# Sequence changes in a nanobody against Klebsiella oxytoca NPr

The target was the phosphocarrier protein NPr from Klebsiella oxytoca, and the binder was a nanobody (VHH).

Target sequence: MTVKQTVEISNKLGMHARPAMKLFELMQNYDAEVLLRNDEGTVAEANSVIALLMLDSAKGRQIEIEANGPQEVEALAAVIALFNAGFDED

Starting nanobody: EVQLVESGGGLVQPGGSLTLSCAASGFTSSIAMTAWYRQAPGKKRELVAGIYSGGGTLYADSVKGRFTISRDNAKNSVYLQMNSLRAEDTAVYYCAAFPFNYRTGLITLYWGQGTLVTVSS

The two are predicted to dock like this:
């Protein structure tokens, strides 16, 4: 089963190195594959900092998050919480 | 002490409606998601509906269009409105909370005691 949700980027600097690293570190806690898709169709695995940076997404843009795996519900909830907290940087 | 208290279960006829409530208390971490799960006899516990901290909702395909999850932050409560109930909806319904620790990146899952919903003629 796959779960999806869309979030809005709320931190001032958007998806830069610090948020990308936080997502990478978060994914180490969950047995699930998480994909992020921006509104231009670019897809990034959350387990790849380089891929996350290539999303090149600024504050206010939408990201679709998809999780699949034994902990897909937990992983999605954690990622959404991190996005909604603005990656705790503002 | 973290507590989740479900209420609103009961016996209802097919096509009927029921509202489940889940009251949360004792949480010190932000709750990333609150969800309803159900477990029918001989079946695995399955996700029914979830509501994320940002307000987004998630539904199992089997209940989509019939069930609605909602949240009242002032009361620390989450509700499941169940409409057009069917015999296959018979199960014990559990409230689950997903508090998220930003320092560790971990969710610790908490469960309520469960409330029985029986859909029978």
């Amino acid at each position: 089963m796959t779960v999806k949700q869309t979030v809005e980027i709320s931190n001032k600097l958007g998806m830069h190195a610090r948020p990308a690293m936080k997502l990478f570190e978060l994914m180490q806690n969950y047995d699930a594959e998480v994909l992020l898709r921006n509104d231009e169709g670019t897809v990034a695995e959350a387990n790849s900092v380089i891929a996350l940076l290539m999303l090149d997404s600024a504050k206010g843009r939408q990201i679709e998050i998809e999780a699949n795996g034994p902990q897909e519900v937990e992983a999605l909830a954690a990622v959404i919480a991190l996005f909604n907290a603005g990656f705790d940087e503002d | 002490e973290v507590q989740l208290v479900e209420s609103g279960g009961g016996l209802v006829q097919p096509g009927g409606s029921l509202t489940l409530s889940c009251a949360a208390s004792g949480f010190t971490s932000s709750i990333a998601m609150t969800a309803w799960y159900r477990q029918a006899p001989g079946k695995k516990r399955e996700l029914v509906a979830g509501i994320y901290s940002g307000g987004g909702t998630l539904y199992a395909d089997s209940v989509k269009g019939r069930f609605t999850i909602s949240r009242d932050n002032a009361k620390n409560s989450v509700y499941l409105q169940m409409n057009s109930l069917r015999a296959e909806d018979t199960a014990v319904y559990y409230c689950a909370a997903f508090p998220f620790n930003y320092r560790t990146g971990l969710i610790t899952l908490y469960w309520g005691q469960g409330t029985l919903v029986t859909v029978s003629s």

The site lay mainly on two helical stretches of NPr, one running from K22 to N29 and the other from V73 to A85. It also took in the target's loop residues M1 and Y30 and its strand residues V3 and Q5. In the starting model, CDR3 spanned both helices, CDR1 met the second, and CDR2 bridged that helix and the strand.

All structures and binding effects described here were predicted by computation, and none was measured in an experiment. Each mutant was made from, and compared with, the best design so far, called the template. Residues are numbered sequentially along each chain, without an antibody numbering scheme.

## 1. G105L

The CDR3 change G105L was predicted to be beneficial. The glycine had offered only backbone hydrogen bonds to target N29 and Y30. Leucine kept both and laid its side chain against target E25 and L26, so the gain probably came from covering more of the first helix without disturbing the backbone. This mutant became the template.

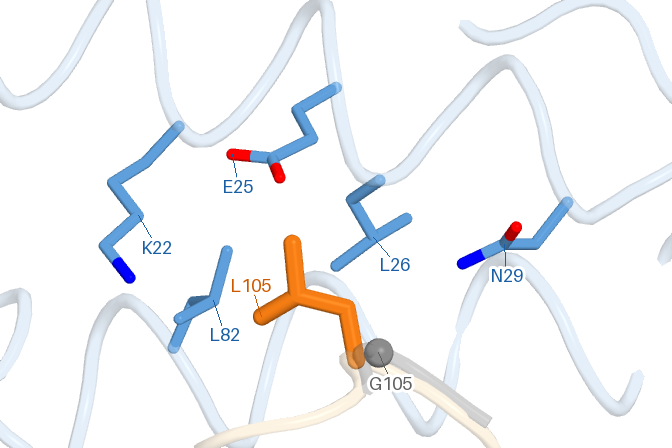
G105L beside target K22, E25, L26, N29 and L82, with the old side chain in gray, the new one in orange and target residues in blue. In every panel, a dashed line is a polar contact in that particular model; the text counts only contacts that most of the models share.

## 2. T57L and L105N

Together, T57L in CDR2 and L105N in CDR3 were predicted to be neutral. Binder position 57 bonded to target Q5 through its backbone, which leucine did as well. At 105, asparagine still reached target L26 and kept the backbone bond to Y30, but gave up the E25 contact and the bond to N29. Either those losses mattered little or the two changes offset each other. The template was kept.

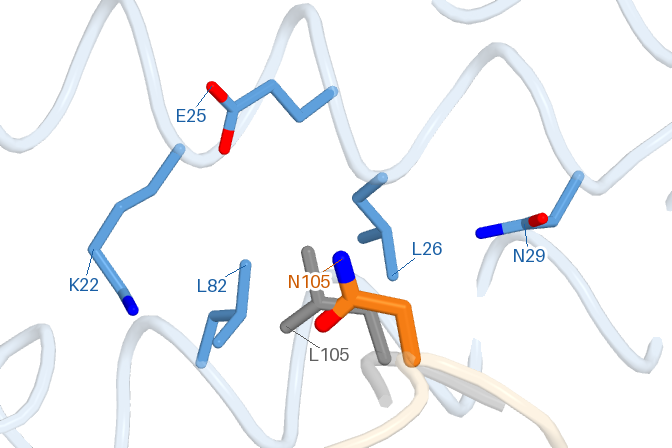
L105N with target K22, E25, L26, N29 and L82.

## 3. T57V and F100W

The mutant combining T57V and F100W was predicted to be deleterious. Valine preserved the backbone bond to target Q5, and tryptophan in CDR3 met the same nonpolar patch as phenylalanine: target L26, A78, A81 and L82. Nearby, however, binder Y102 lost its hydrogen bond to the target A81 backbone and its contacts with L82 and A85, touching D88 instead. The larger ring may have displaced this neighbor, although neither change was tested alone. Both were dropped.

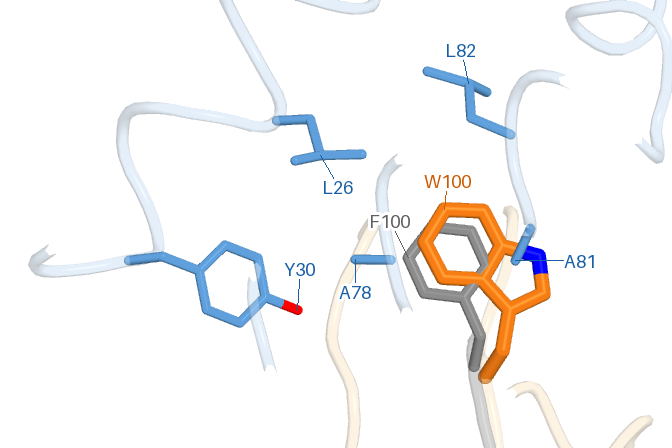
F100W among target L26, Y30, A78, A81 and L82.

## 4. I107F

A strongly deleterious effect was predicted for I107F in CDR3. Isoleucine had rested against target A78 while its backbone bonded to Y30. Phenylalanine touched target Y30, E74, A77 and A78, but the backbone bond disappeared. Binder F98 also lost target V73 and E74, and binder Y102 lost its bond to A81, while binder L58 picked up V73. The rigid ring seemed to make room for itself at the expense of existing interactions, and isoleucine was retained.

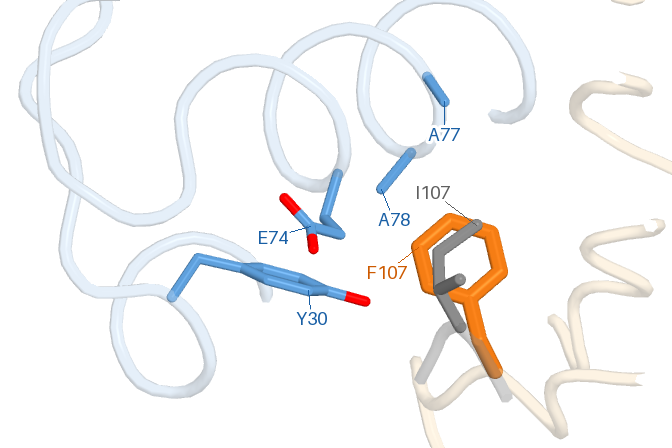
I107F next to target Y30, E74, A77 and A78.

## 5. Y102S

Y102S, also in CDR3, came out neutral in the prediction. Tyrosine had covered target A81, L82 and A85 and hydrogen bonded to the A81 backbone. Serine exchanged all of this for a hydrogen bond to target D88. The new bond may have compensated, or the ring may have contributed less than its contacts suggested. The template did not change.

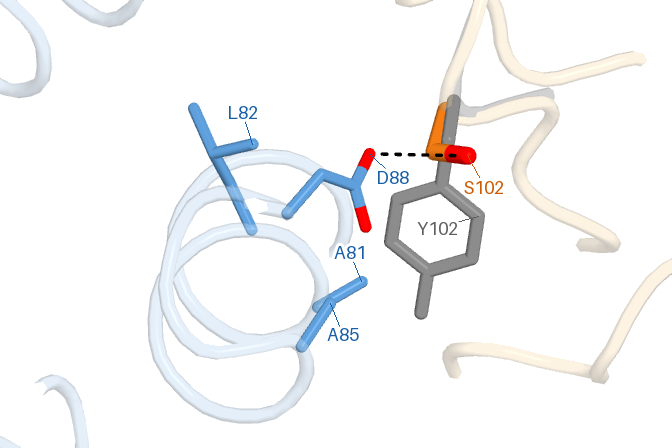
Y102S with target A81, L82, A85 and D88.

## 6. F98K

On this template, the CDR3 change F98K was predicted to be neutral. Phenylalanine had leaned on target V73 and E74, whereas lysine formed a salt bridge with E74. Elsewhere, binder L47 and L58 reached target M1, and binder Y102 lost its bond to A81. Charge pairing and the added contacts plausibly made up for the missing ring. The change was not carried forward.

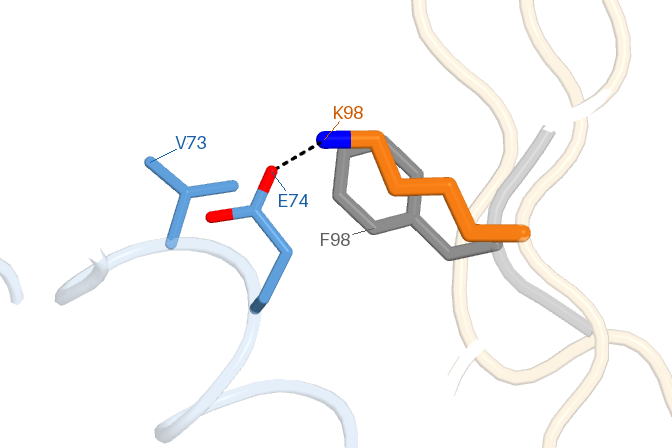
F98K facing target V73 and E74.

## 7. G56E

The prediction for G56E in CDR2 was neutral. Glycine had only grazed target Q5, and glutamate did no more than brush Q5, T6 and N84. Binder L47 gained target M1, while binder Y102 lost L82. The carboxylate found no firm partner and probably remained largely in solvent, so the template kept its glycine.

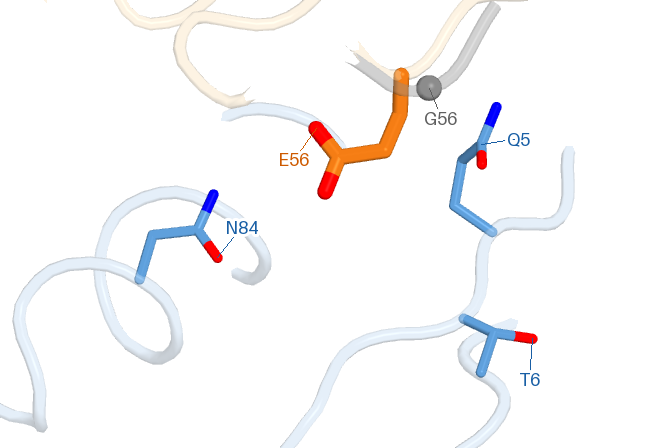
G56E near target Q5, T6 and N84.

## 8. Y102F

Removing a hydroxyl with Y102F was predicted to be neutral. Phenylalanine still lay over target A81, L82 and A85, and only the hydrogen bond to the A81 backbone was lost. That bond therefore appeared to add little to modelled binding, in keeping with the tolerance for serine at this position. Tyrosine stayed in the template.

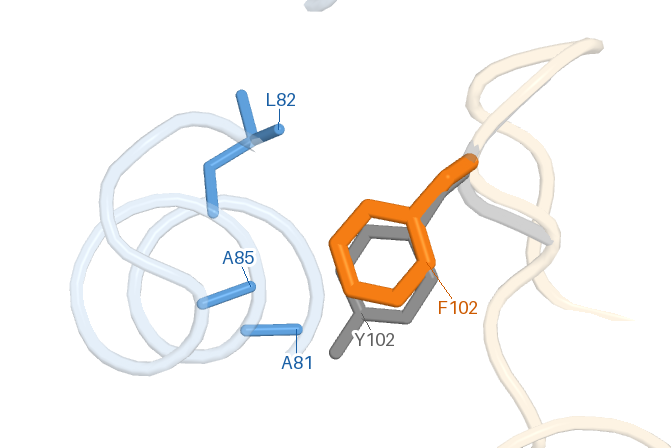
Y102F against target A81, L82 and A85.

## 9. G56H and T57Y

The adjacent CDR2 changes G56H and T57Y were predicted to be deleterious as a pair. Histidine made fuller contact with target Q5 than glycine had and bonded to the T6 backbone, while tyrosine kept the backbone bond to Q5. Binder S53 also gained a backbone bond to target N84. Against this, binder L58 left target V3, and binder Y102 traded its A81 bond and L82 contact for a contact with D88. Fitting two bulky residues beside the strand may have strained the wider interface, but their effects could not be separated. Neither was kept.

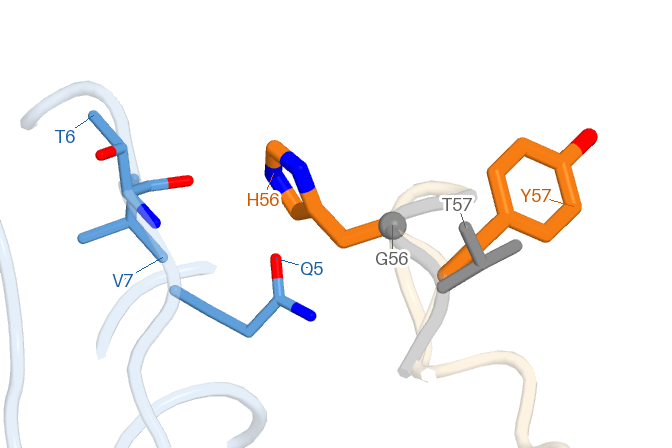
G56H and T57Y alongside target Q5, T6 and V7.

## 10. A32Y

In CDR1, A32Y was predicted to be strongly deleterious. Alanine had sat directly against target A77. With tyrosine, the complex could not be modelled reliably, so there were no new contacts to interpret. A large ring probably did not fit so close to the helix, and the mutant was discarded.

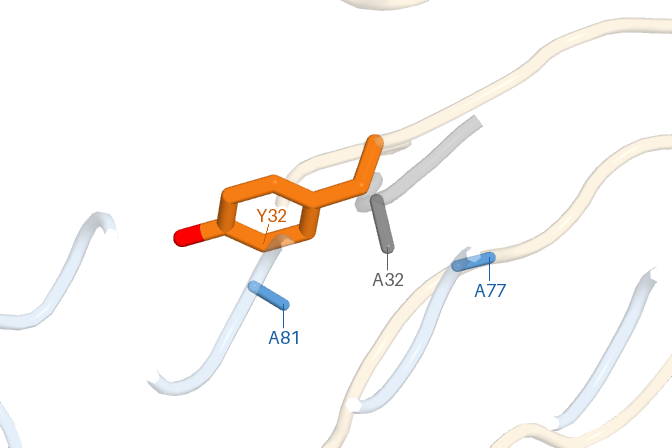
A32Y with target A77 and A81.

## 11. Y52F

A beneficial effect was predicted for Y52F in CDR2. Both rings nestled against target Q5, L76, A77 and I80, and the only other difference was that binder Y102 lost target L82. The contacts thus did not explain the gain. One possibility was that this mostly nonpolar patch made a poor home for a hydroxyl, which is costly to remove from water without a bonding partner. The template now carried G105L and Y52F.

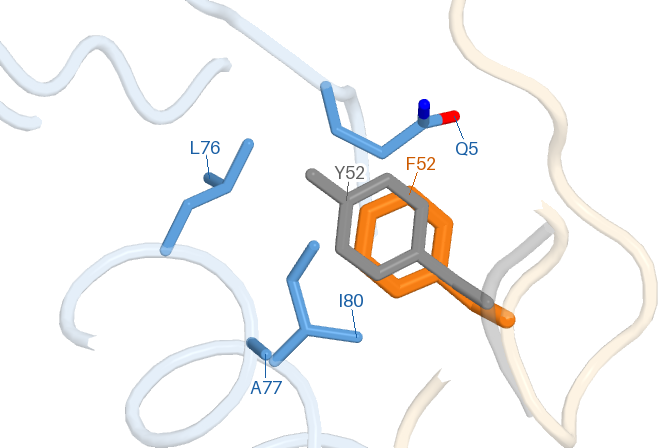
Y52F among target Q5, L76, A77 and I80.

## 12. F98V and L106Y

Pairing F98V with L106Y in CDR3 was predicted to be strongly deleterious. In the new template, binder F98 contacted target V73, E74 and A77, whereas valine made no lasting contact. Binder L106 had rested on target N29, but tyrosine only skimmed N29 and Y30, and binder L105 lost its backbone bond to Y30. New contacts from binder M33, S53 and Y102 to target A77, N84 and L82, respectively, evidently did not compensate. Either change could have been responsible, and both were set aside.

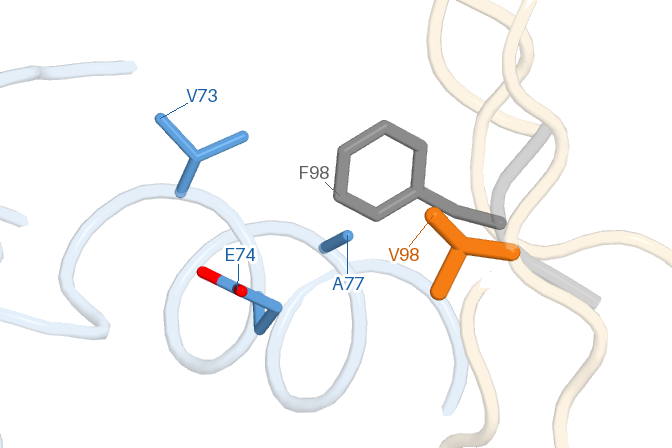
F98V opposite target V73, E74 and A77.

## 13. F98K

Made on the template containing Y52F, F98K was predicted to be strongly deleterious. In place of the ring's contacts with target V73, E74 and A77, lysine hydrogen bonded to Y30 and lay against Y30 and E74, without the earlier salt bridge. The nanobody also shifted on the target. Binder F100 slid off target L26 and A78 and gained A85, and binder Y102 lost its A81 bond, although binder M33 and S53 picked up A77 and N84.

The same change had been neutral in mutant 6, which suggested that lysine could stand in for the ring only when it paired with E74 and the binding geometry held. Phenylalanine was retained.

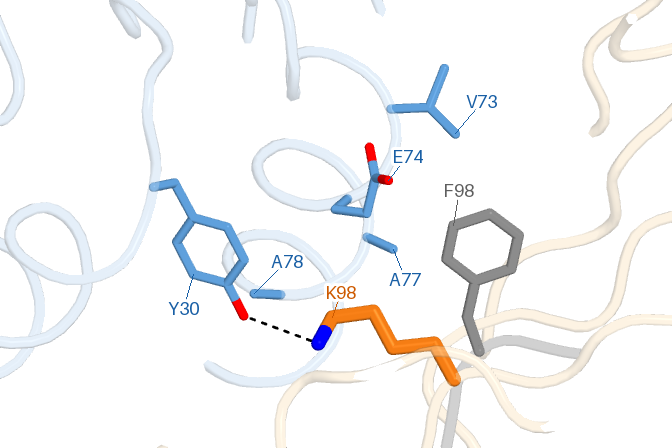
F98K with target Y30, V73, E74, A77 and A78.

## 14. G56S and F98W

For G56S with F98W, the predicted effect was strongly deleterious. Serine turned a glancing contact with target Q5 into a hydrogen bond. Tryptophan kept target V73 and E74 but lost A77, which binder M33 took up, while binder S53 and Y102 gained N84 and L82. These modest differences did not account for so large a drop. A poor fit of the larger ring was plausible, but the serine could not be ruled out. The template stood.

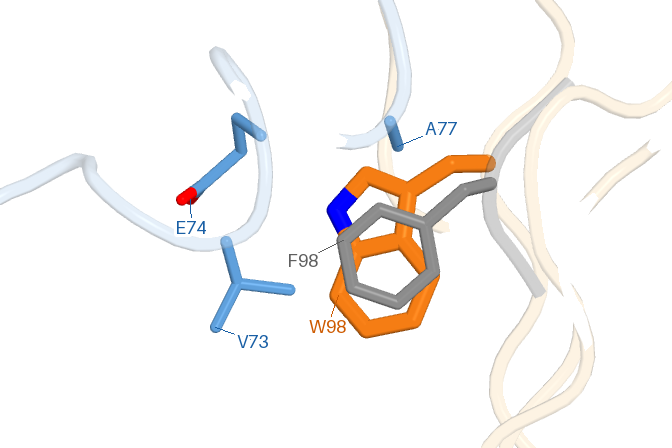
F98W beside target V73, E74 and A77.

## 15. A32V and P99A

A32V in CDR1 and P99A in CDR3 were jointly predicted to be beneficial. In this template, alanine 32 had only lightly touched target A77 and A81, and valine settled against A81. Neither proline nor alanine at binder position 99 held a stable target contact. Binder M33 gained target A77 and binder L109 gained E74, while binder Y102 lost its A81 bond. Valine may have filled a small gap, and removing proline may have let CDR3 adjust, but neither change could be credited alone. Both were carried forward.

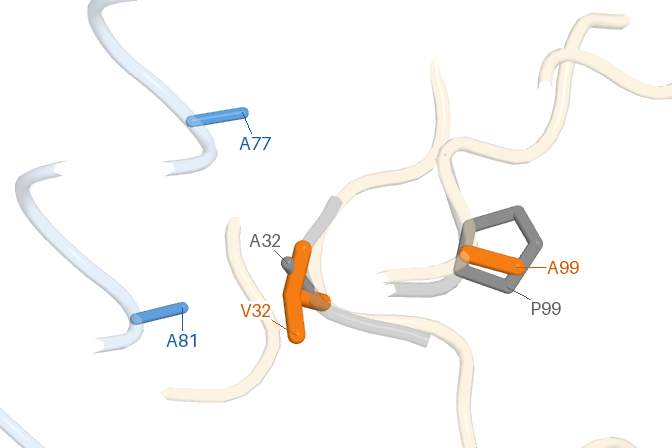
A32V and P99A with target A77 and A81.

## The final design

Mutant 15 was the best design overall. It carried A32V, Y52F, P99A and G105L, was predicted to bind far better than the starting nanobody, and had a confidently modelled interface.

Final nanobody: EVQLVESGGGLVQPGGSLTLSCAASGFTSSIVMTAWYRQAPGKKRELVAGIFSGGGTLYADSVKGRFTISRDNAKNSVYLQMNSLRAEDTAVYYCAAFAFNYRTLLITLYWGQGTLVTVSS

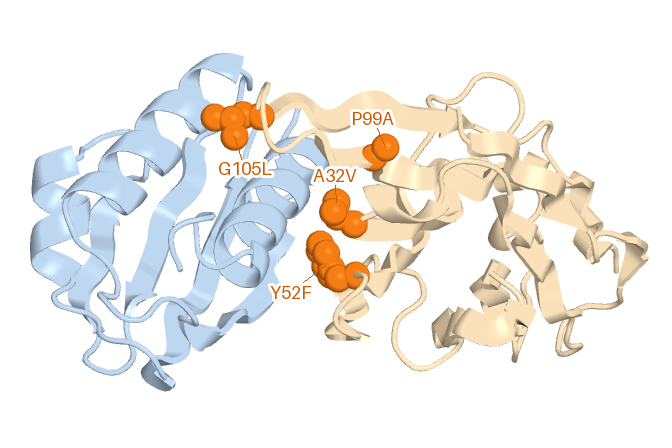
The whole final complex, with the target in pale blue, the binder in pale orange and side chains that differ from the start as orange spheres.

## What NPr wanted from a binder

The predictions favored nonpolar side chains sized to fit the two helices. Phenylalanine was preferred at binder position 52, over target L76, A77 and I80, and leucine did better than glycine at 105, over E25 and L26. Binder F98 covered target V73 and E74, and binder F100 covered L26, A78, A81 and L82. Position 32 suited a small residue, with valine favored when accompanied by alanine at 99. Backbone hydrogen bonds from binder positions 57, 105 and 107 to target Q5, N29 and Y30 completed the interface, while position 102 tolerated both serine and phenylalanine.

The predictions argued against aromatic rings at 32 and 107 and against replacing F98, where no substitute brought a gain. Tryptophan at 100, tyrosine at 106 and bulky rings at 56 and 57 were also disfavored, though only in paired changes. Added contacts were no guarantee of better predicted binding, especially when they came with losses elsewhere in the interface.